Researcher: The target is a dodecin domain-containing protein from the Patescibacteria group: MTIIKIRELIGVSEKSFEDALKNIVEHETGKGKNVTGAKVISQSVSVEDGKVREYKVNAKLAYLWKEE

The starting binder is an antibody Fv: VH: QVQLVQSGAEVKKPGASVKVSCKASGYTFTLYPINWMRQAPGQGLEWMGWIIIVFLLTTYADKFQGRVTFTLDTSISTAYMELSRLRSDDTAVYYCARMKNLGDTPVDTLYIWGQGTLVTVSS VL: DVVMTQSPLSLPVTLGQPASISCRSSQSLLDDDGNTLLHWYLQKPGQSPQLLIYLASNRASGVPDRFSGSGSGTDFTLKISRVEAEDVGVYYCMQQIQAPYTFGQGTKLEIK

Predicted complex (target, then binder):
């Protein structure tokens, strides 16, 4: 029986939105959570002195709970 | 049966490259990351990095950044580790490994290991 | 990086006697969900590492009940209640709290 769990997380990066998403996928995977998909909900940035400082991705991560 | 089978031993000269294969069977290859470790003769285990196959995301330990590349051939459920500019201190047994959920815990652990591939670097 | 320190590094044991191996981490291995991300492996001569204990205290499938793990936070112990000849090899603790994953230096168990 396969169960898919969903958790909503915000990734942050000084480099890009793509890196922000990668950060949360890698963080969760490294702790033994089997992330098999991600859905981006929203993206935002912080701006200071006319420059983007942080890229933020709000995403729902899909986790495989039980394996084959 | 879930299984990781690695390519055979290799002898290389300094400056060359080596590509070790890790063939998976008994599960859906793309759903689980592949980790790579090595062990120099008489030494402990050292993590080299992983590839998160679903996302094609690689992470390399700082020591190997710039010399190691993880690649895949999903049509034959095989992961590869290529290490370039080999030195004598790269002589080691190289392992691939996959995590597995054990019990009903929410955390997968490194449970499934390949048999290891001895790479010898000598002049 | 998380530094994992094992002691002792060499452990000669008389057959049938208990053995104890210590592992200390440079930071807490407790995750936000309350799991302790510390595992123990045995590498028998000429073999790949095999999982013995996961999440500090759970025995992996097929591991005899003479093996037990304990500890939390930064201090962990693997115990063998009565050492048998098949227990010879090198024991490693490993942390999974963050990349790069790191292992202790290993404890070589020998029958004296």
């Amino acid at each position: 029986m396969t169960i898919i769990k969903i958790r909503e997380l915000i990734g942050v990066s000084e480099k890009s939105f793509e890196d922000a998403l990668k950060n949360i996928v890698e963080h969760e995977t490294g702790k033994g959570k089997n992330v098999t998909g991600a859905k981006v909900i929203s993206q935002s940035v912080s701006v200071e002195d006319g420059k983007v400082r942080e890229y933020k991705v709000n995403a729902k991560l899909a986790y495989l709970w039980k394996e084959e | 049966q879930v299984q990781l089978v690695q390519s055979g031993a290799e002898v290389k000269k300094p400056g060359a490259s080596v590509k070790v294969s890790c063939k998976a069977s008994g599960y859906t290859f793309t759903l689980y990351p592949i980790n790579w470790m090595r062990q120099a003769p008489g030494q402990g285990l050292e993590w080299m990095g992983w590839i998160i196959i679903v996302f094609l995301l690689t992470t390399y330990a700082d020591k190997f950044q710039g010399r190691v590349t993880f690649t895949l051939d999903t049509s034959i459920s095989t992961a590869y580790m290529e290490l370039s500019r080999l030195r004598s201190d790269d002589t080691a047994v190289y392992y691939c490994a996959r995590m597995k959920n054990l019990g009903d815990t929410p955390v997968d652990t490194l449970y499934i290991w390949g048999q290891g591939t001895l790479v010898t670097v000598s002049s | 990086d998380v530094v994992m320190t094992q002691s002792p590094l060499s452990l000669p044991v008389t057959l049938g006697q208990p053995a104890s191996i210590s592992c200390r981490s440079s930071q807490s291995l407790l995750d936000d969900d309350g799991n302790t991300l510390l595992h123990w492996y045995l590498q028998k001569p000429g073999q790949s590492p095999q999982l013995l204990i996961y999440l500090a205290s759970n025995r992996a499938s097929g591991v005899p009940d003479r093996f037990s793990g304990s500890g939390s936070g930064t201090d962990f112990t693997l115990k063998i209640s009565r050492v048998e000849a098949e227990d010879v090899g090198v024991y490693y603790c490993m942390q999974q709290i963050q990349a790069p994953y790191t292992f202790g230096q290993g404890t070589k168990l020998e029958i004296k």

How does it sit?

Modeller: Nothing here has been assayed; all structures and effects on binding are computed. Binder residues carry HC or LC for heavy or light chain, unprefixed residues are the target's, and numbering is sequential along each chain.

The Fv covers the end of a helix, the following loop and neighbouring strands. HC Trp50, Ile52, Val54, Phe55 and Leu57 form a hydrophobic patch over the stretch from Lys22 to Ala38. HC Leu31 and Tyr32 meet Asn34, while HC Asp108 pairs backbones with Gly32. LC Asp33 forms a salt bridge with Lys33, and LC Tyr101 rests on Gly30.

Researcher: Does HC N101K + LC I97Y leave binding unchanged?

Modeller: No, predicted binding goes up, and this mutant becomes the current lead. HC Asn101 has no stable contact, and the lysine replacing it only grazes Trp65. LC Ile97 brushes Lys31, whereas the tyrosine makes a backbone hydrogen bond to it. LC Gln96 also bonds to the Lys31 backbone, and HC Val107 settles against Gly32 and Lys33, though HC Tyr32 leaves Asn34. The target's loop seems more closely held, but this pair cannot tell us which change is responsible.

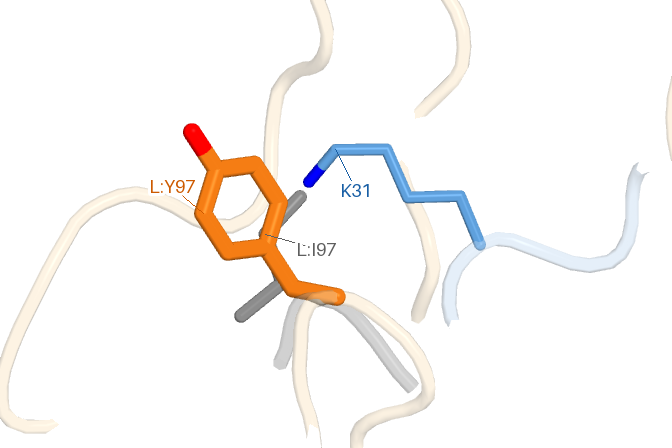
LC I97Y beside Lys31, with the old side chain gray, the new one orange and the target blue. The close-ups each come from a single predicted structure, whose polar contacts are dashed; the text goes by what most predictions agree on, which may be fewer bonds.

Researcher: How does HC K101F change affinity for the target?

Modeller: It is predicted to lower it sharply, so the lysine stays. Phenylalanine lies against Leu64, Trp65 and Lys66, and HC Pro106 meets Trp65. However, HC Val107 comes off Gly32 and Lys33, and LC Gln96 loses its bond to Lys31. I infer that accommodating the ring on the strand disturbs a more valuable hold on the loop.

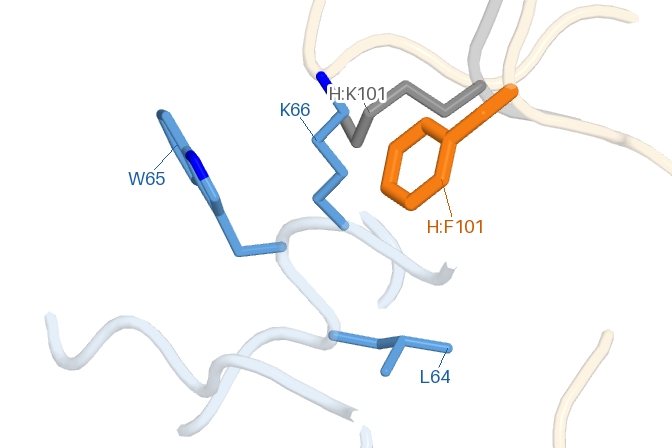
HC K101F with the target's Leu64, Trp65 and Lys66.

Researcher: Give me a call on LC D33Q: keep, cut, or indifferent?

Modeller: Indifferent; modelled binding is about flat, and the current lead stands. The aspartate's salt bridges to Arg7 and Lys33 give way to a hydrogen bond from glutamine to Lys33. A neutral polar partner apparently suffices, perhaps because charged groups pay more to shed their water.

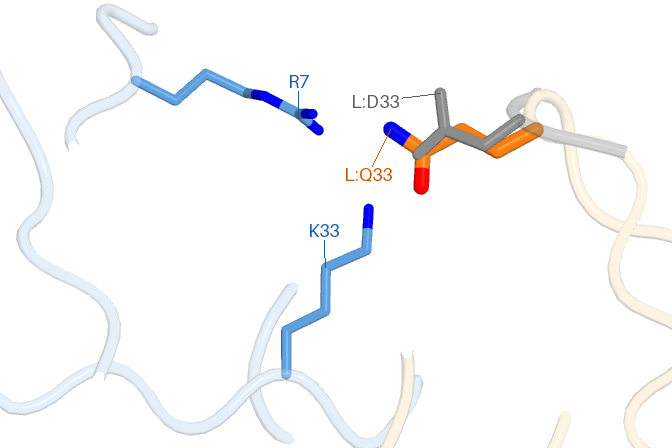
LC D33Q with the target's Arg7 and Lys33.

Researcher: Characterise the binding outcome of HC L31E.

Modeller: Improved binding is predicted, making this the current lead. In the first HC loop, glutamate preserves leucine's backbone hydrogen bond to Asn34 and its contact with Leu64, but trades packing on Thr36 for a salt bridge with Lys66. Elsewhere, HC Tyr32 returns to Asn34 and HC Arg98 pairs with Glu68, while HC Phe55 loses Ala38 and HC Leu57 loses Val25. Charge pairing near the target's C-terminus plausibly outweighs the lost packing.

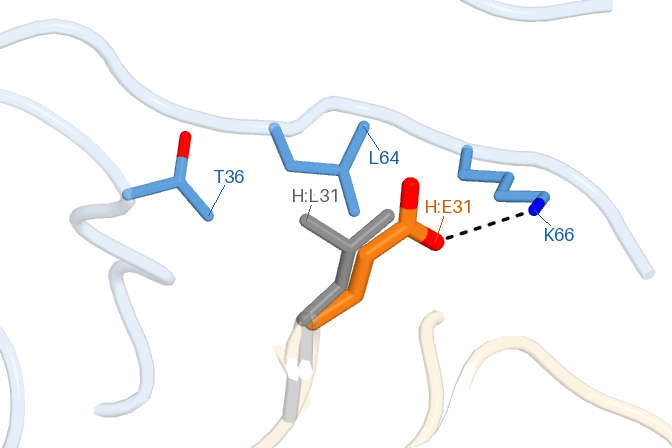
HC L31E with the target's Thr36, Leu64 and Lys66.

Researcher: Does HC E31Y weaken or strengthen the association with the target?

Modeller: It weakens it in the model, so glutamate stays. Tyrosine keeps the Asn34 and Leu64 contacts and reaches Glu67, and the packing on Ala38 and Val25 returns. But the Lys66 salt bridge is gone. Since glutamate outdoes both leucine and tyrosine, negative charge is probably what this position rewards.

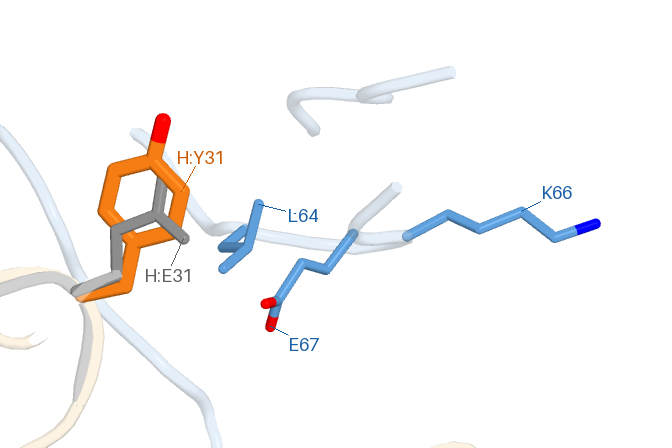
HC E31Y with the target's Leu64, Lys66 and Glu67.

Researcher: Does HC V107I leave binding unchanged?

Modeller: Yes, it is predicted to be essentially unchanged, and valine is retained. In the third HC loop, valine touches Gly32 and Lys33; isoleucine keeps only Lys33, and HC Asp108 stops packing against Gly32. The extra carbon seems tolerated without finding anything useful to fill.

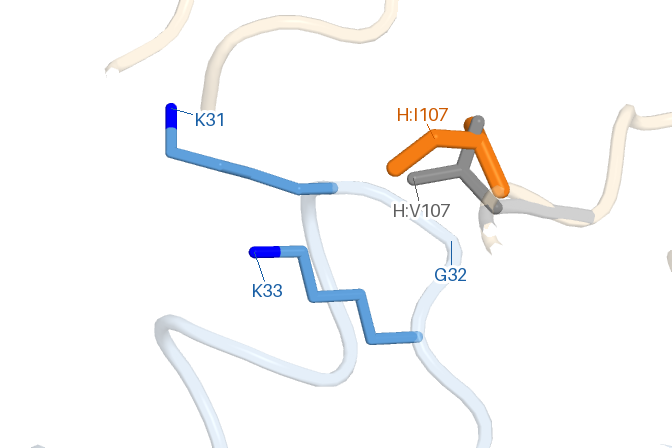
HC V107I with the target's Lys31, Gly32 and Lys33.

Researcher: How does HC P106L change affinity?

Modeller: It probably raises it, by the prediction, and the mutant becomes the current lead. Proline only skims Lys33, whereas leucine nestles among Lys5, Arg7, Lys33 and Tyr63. Lysine and arginine have long hydrocarbon stems, which can join an aromatic ring in cradling a nonpolar side chain.

HC Thr105 also gains a backbone hydrogen bond to Trp65, HC Lys101 a salt bridge with Glu67, and HC Trp50 contact with Thr29, although HC Asp108 loses its packing on Gly32. Removing proline's backbone constraint may help the loop settle.

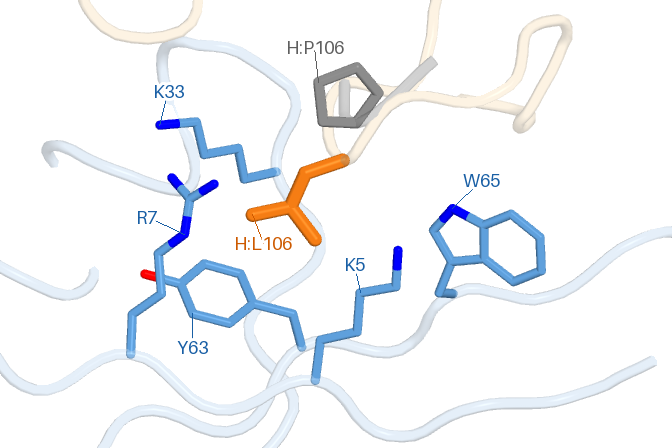
HC P106L with the target's Lys5, Arg7, Lys33, Tyr63 and Trp65.

Researcher: Your call on HC Y32E: keep, cut, or indifferent?

Modeller: Cut; computed binding worsens. The tyrosine lies against Asn34 and Leu64, while glutamate offers only a hydrogen bond to Asn34. The bridge from HC Lys101 to Glu67 also disappears. Although an acid suits the neighbouring position, this one appears to need the ring's broad packing surface.

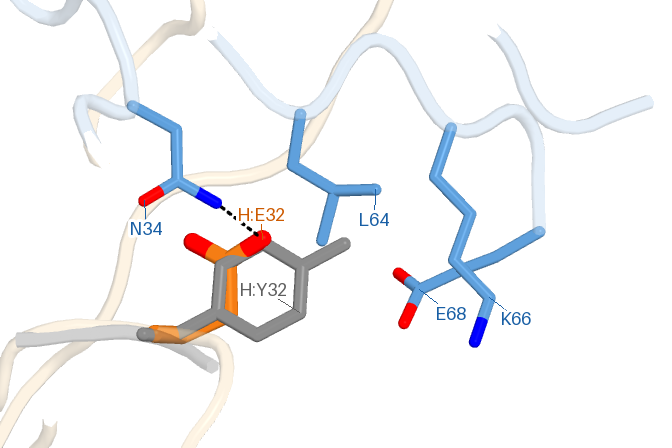
HC Y32E with the target's Asn34, Leu64, Lys66 and Glu68.

Researcher: Characterise the outcome of HC P33L + LC Y97T.

Modeller: Roughly unchanged binding is expected, so neither change is carried forward. HC Pro33 is at the edge of contact with Thr29 and Asn34, and leucine merely brushes Thr29. LC Thr97 makes the same backbone bond to Lys31 as tyrosine, so that bond needs no ring. HC Lys101 loses its Glu67 bridge and LC Gln96 its Lys31 bond, with no evident net cost.

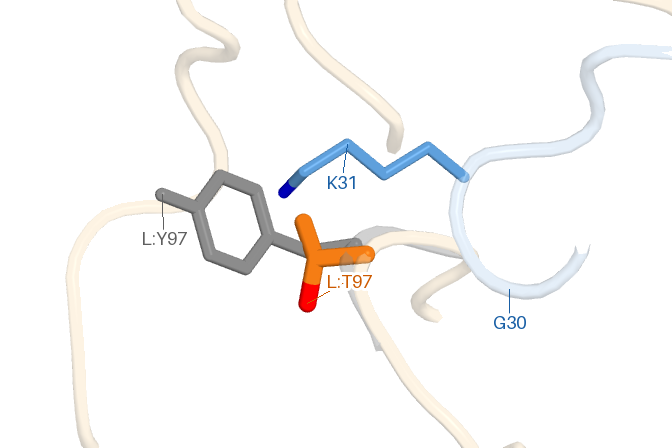
LC Y97T with the target's Gly30 and Lys31.

Researcher: Does HC T105L weaken or strengthen the association?

Modeller: It greatly weakens the predicted association, and threonine stays. The backbone hydrogen bond to Trp65 is lost, leaving leucine in only glancing contact. HC Leu106 also parts from Arg7, HC Trp50 leaves Thr29, and the Glu67 bridge breaks. Threonine, small, polar and branched near the backbone, may support a loop shape on which its neighbours depend.

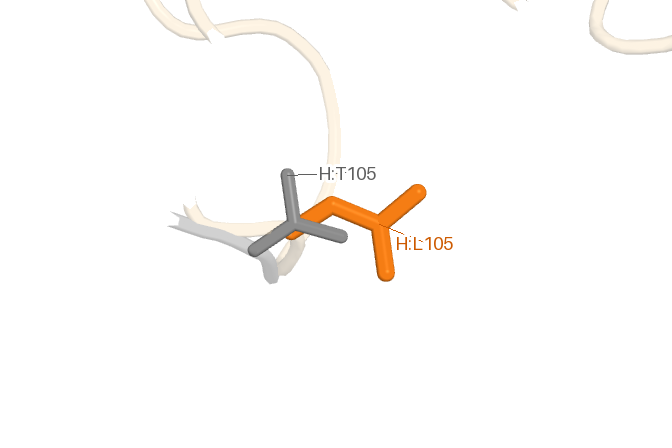
HC T105L, with no target residue near enough to be drawn.

Researcher: Does HC L106I leave binding unchanged?

Modeller: Yes, about unchanged in the model, so the current lead keeps leucine. Isoleucine sits against the same Lys5, Arg7, Lys33 and Tyr63. This site seems to accept an aliphatic side chain of that size with either branching pattern.

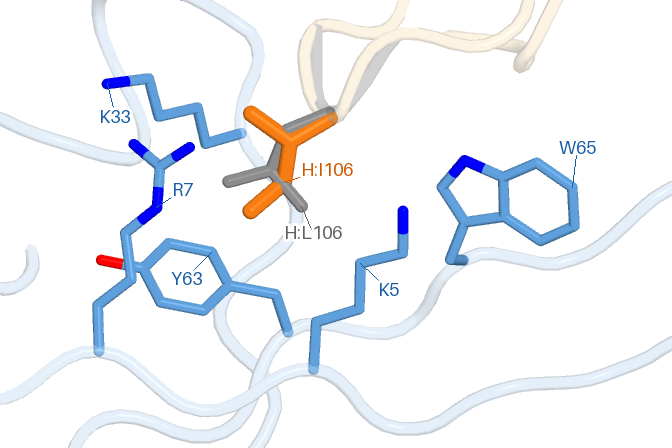
HC L106I with the target's Lys5, Arg7, Lys33, Tyr63 and Trp65.

Researcher: How does HC D108F change affinity?

Modeller: It is expected to lower it, so aspartate remains. Phenylalanine preserves the backbone pairing with Gly32 and adds packing against Asn34 and Leu64, while LC Asp31 gains a salt bridge with Lys33. Yet HC Leu106 loses Arg7, HC Val107 loses Lys33, and LC Gln96 loses its bond to Lys31. As with HC K101F, the ring seems to make its contacts at other residues' expense.

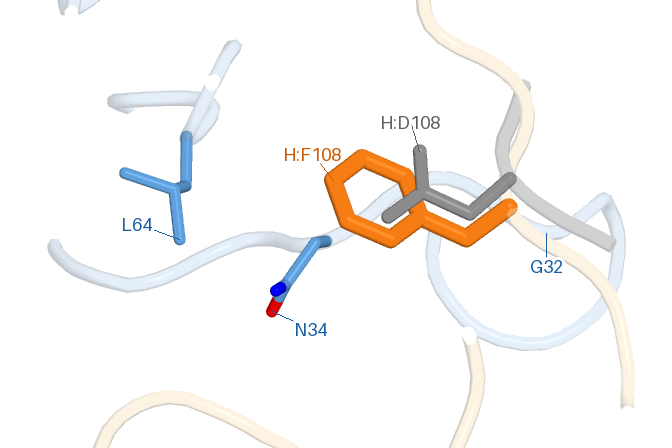
HC D108F with the target's Gly32, Asn34 and Leu64.

Researcher: Give me a call on HC I52L + HC R98Y: keep, cut, or indifferent?

Modeller: Cut; predicted binding is far worse. In the current lead, HC Ile52 rests on Thr29 in the helix and HC Arg98 pairs with Glu68. The mutant cannot be placed reliably on the target, so there are no new contacts to explain the drop, and neither change can be blamed alone.

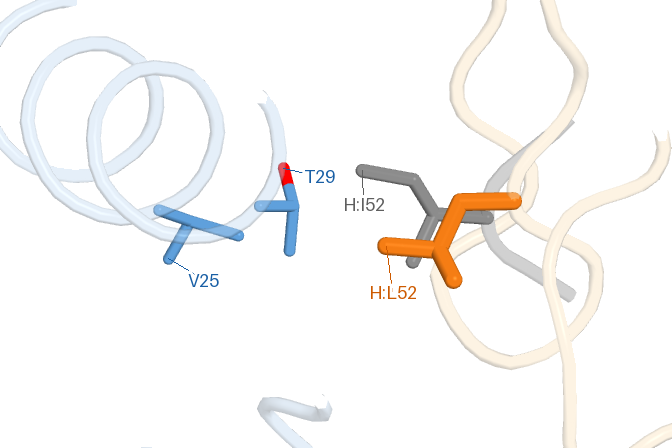
HC I52L with the target's Val25 and Thr29.

Researcher: Characterise the binding outcome of LC D31G.

Modeller: Computed binding is much the same, and the current lead stands. This aspartate in the first LC loop only grazes Lys31 and Lys33, and glycine makes no lasting contact. LC Asp32 ends up near the like-charged Glu28 and the Glu67 bridge is lost, but neither shift shows in the outcome. The position looks peripheral.

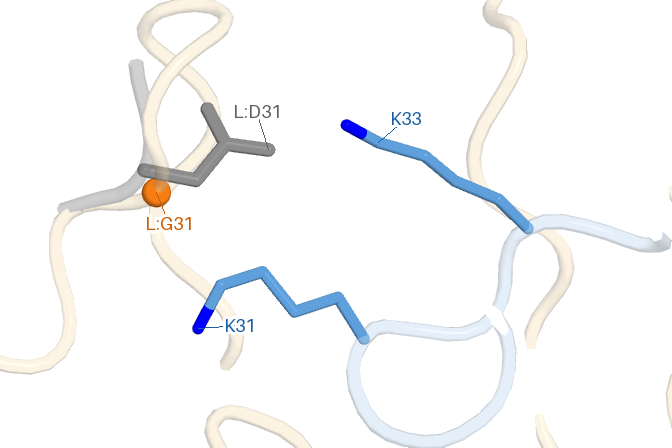
LC D31G with the target's Lys31 and Lys33.

Researcher: Does LC Y97I weaken or strengthen the association?

Modeller: It does neither appreciably in the prediction, so tyrosine stays. Isoleucine, the starting residue, now makes the backbone bond to Lys31 too. That hints that HC N101K drives the gain from the original pair, though the surrounding design differs by now.

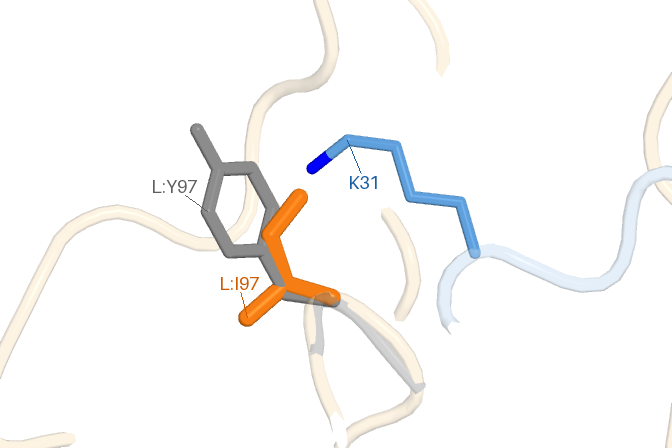
LC Y97I with the target's Lys31.

Researcher: Which design comes out best overall?

Modeller: The one carrying HC L31E + HC N101K + HC P106L + LC I97Y. It is predicted to bind far better than the start, with a confidently modelled interface. Its sequence is: VH: QVQLVQSGAEVKKPGASVKVSCKASGYTFTEYPINWMRQAPGQGLEWMGWIIIVFLLTTYADKFQGRVTFTLDTSISTAYMELSRLRSDDTAVYYCARMKKLGDTLVDTLYIWGQGTLVTVSS VL: DVVMTQSPLSLPVTLGQPASISCRSSQSLLDDDGNTLLHWYLQKPGQSPQLLIYLASNRASGVPDRFSGSGSGTDFTLKISRVEAEDVGVYYCMQQYQAPYTFGQGTKLEIK

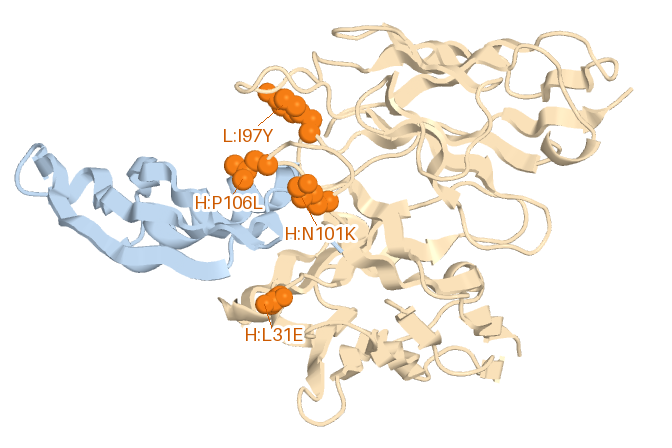
The whole final complex, with the target pale blue, the binder pale orange and side chains that differ from the start as orange spheres.

Researcher: What does this target want from a binder?

Modeller: The predictions favor an acid at HC 31 facing Lys66, tyrosine at HC 32 against Asn34 and Leu64, and leucine or isoleucine at HC 106 among Lys5, Arg7, Lys33 and Tyr63. They favor keeping HC Lys101, Thr105 and Asp108 in the third loop, with its backbone bonds to Trp65 and Gly32. The hydrophobic patch around HC Ile52 and the salt bridge from HC Arg98 also form part of the interface, though their separate worth is untested. LC 31, 33 and 97, like HC 33 and 107, tolerate the alternatives tried.

The predictions argue against phenylalanine at HC 101 or 108, leucine at HC 105, glutamate at HC 32, and combining HC I52L with HC R98Y. Above all, avoid bulk that wins local contacts while loosening the modelled hold on Lys31, Gly32 and Lys33.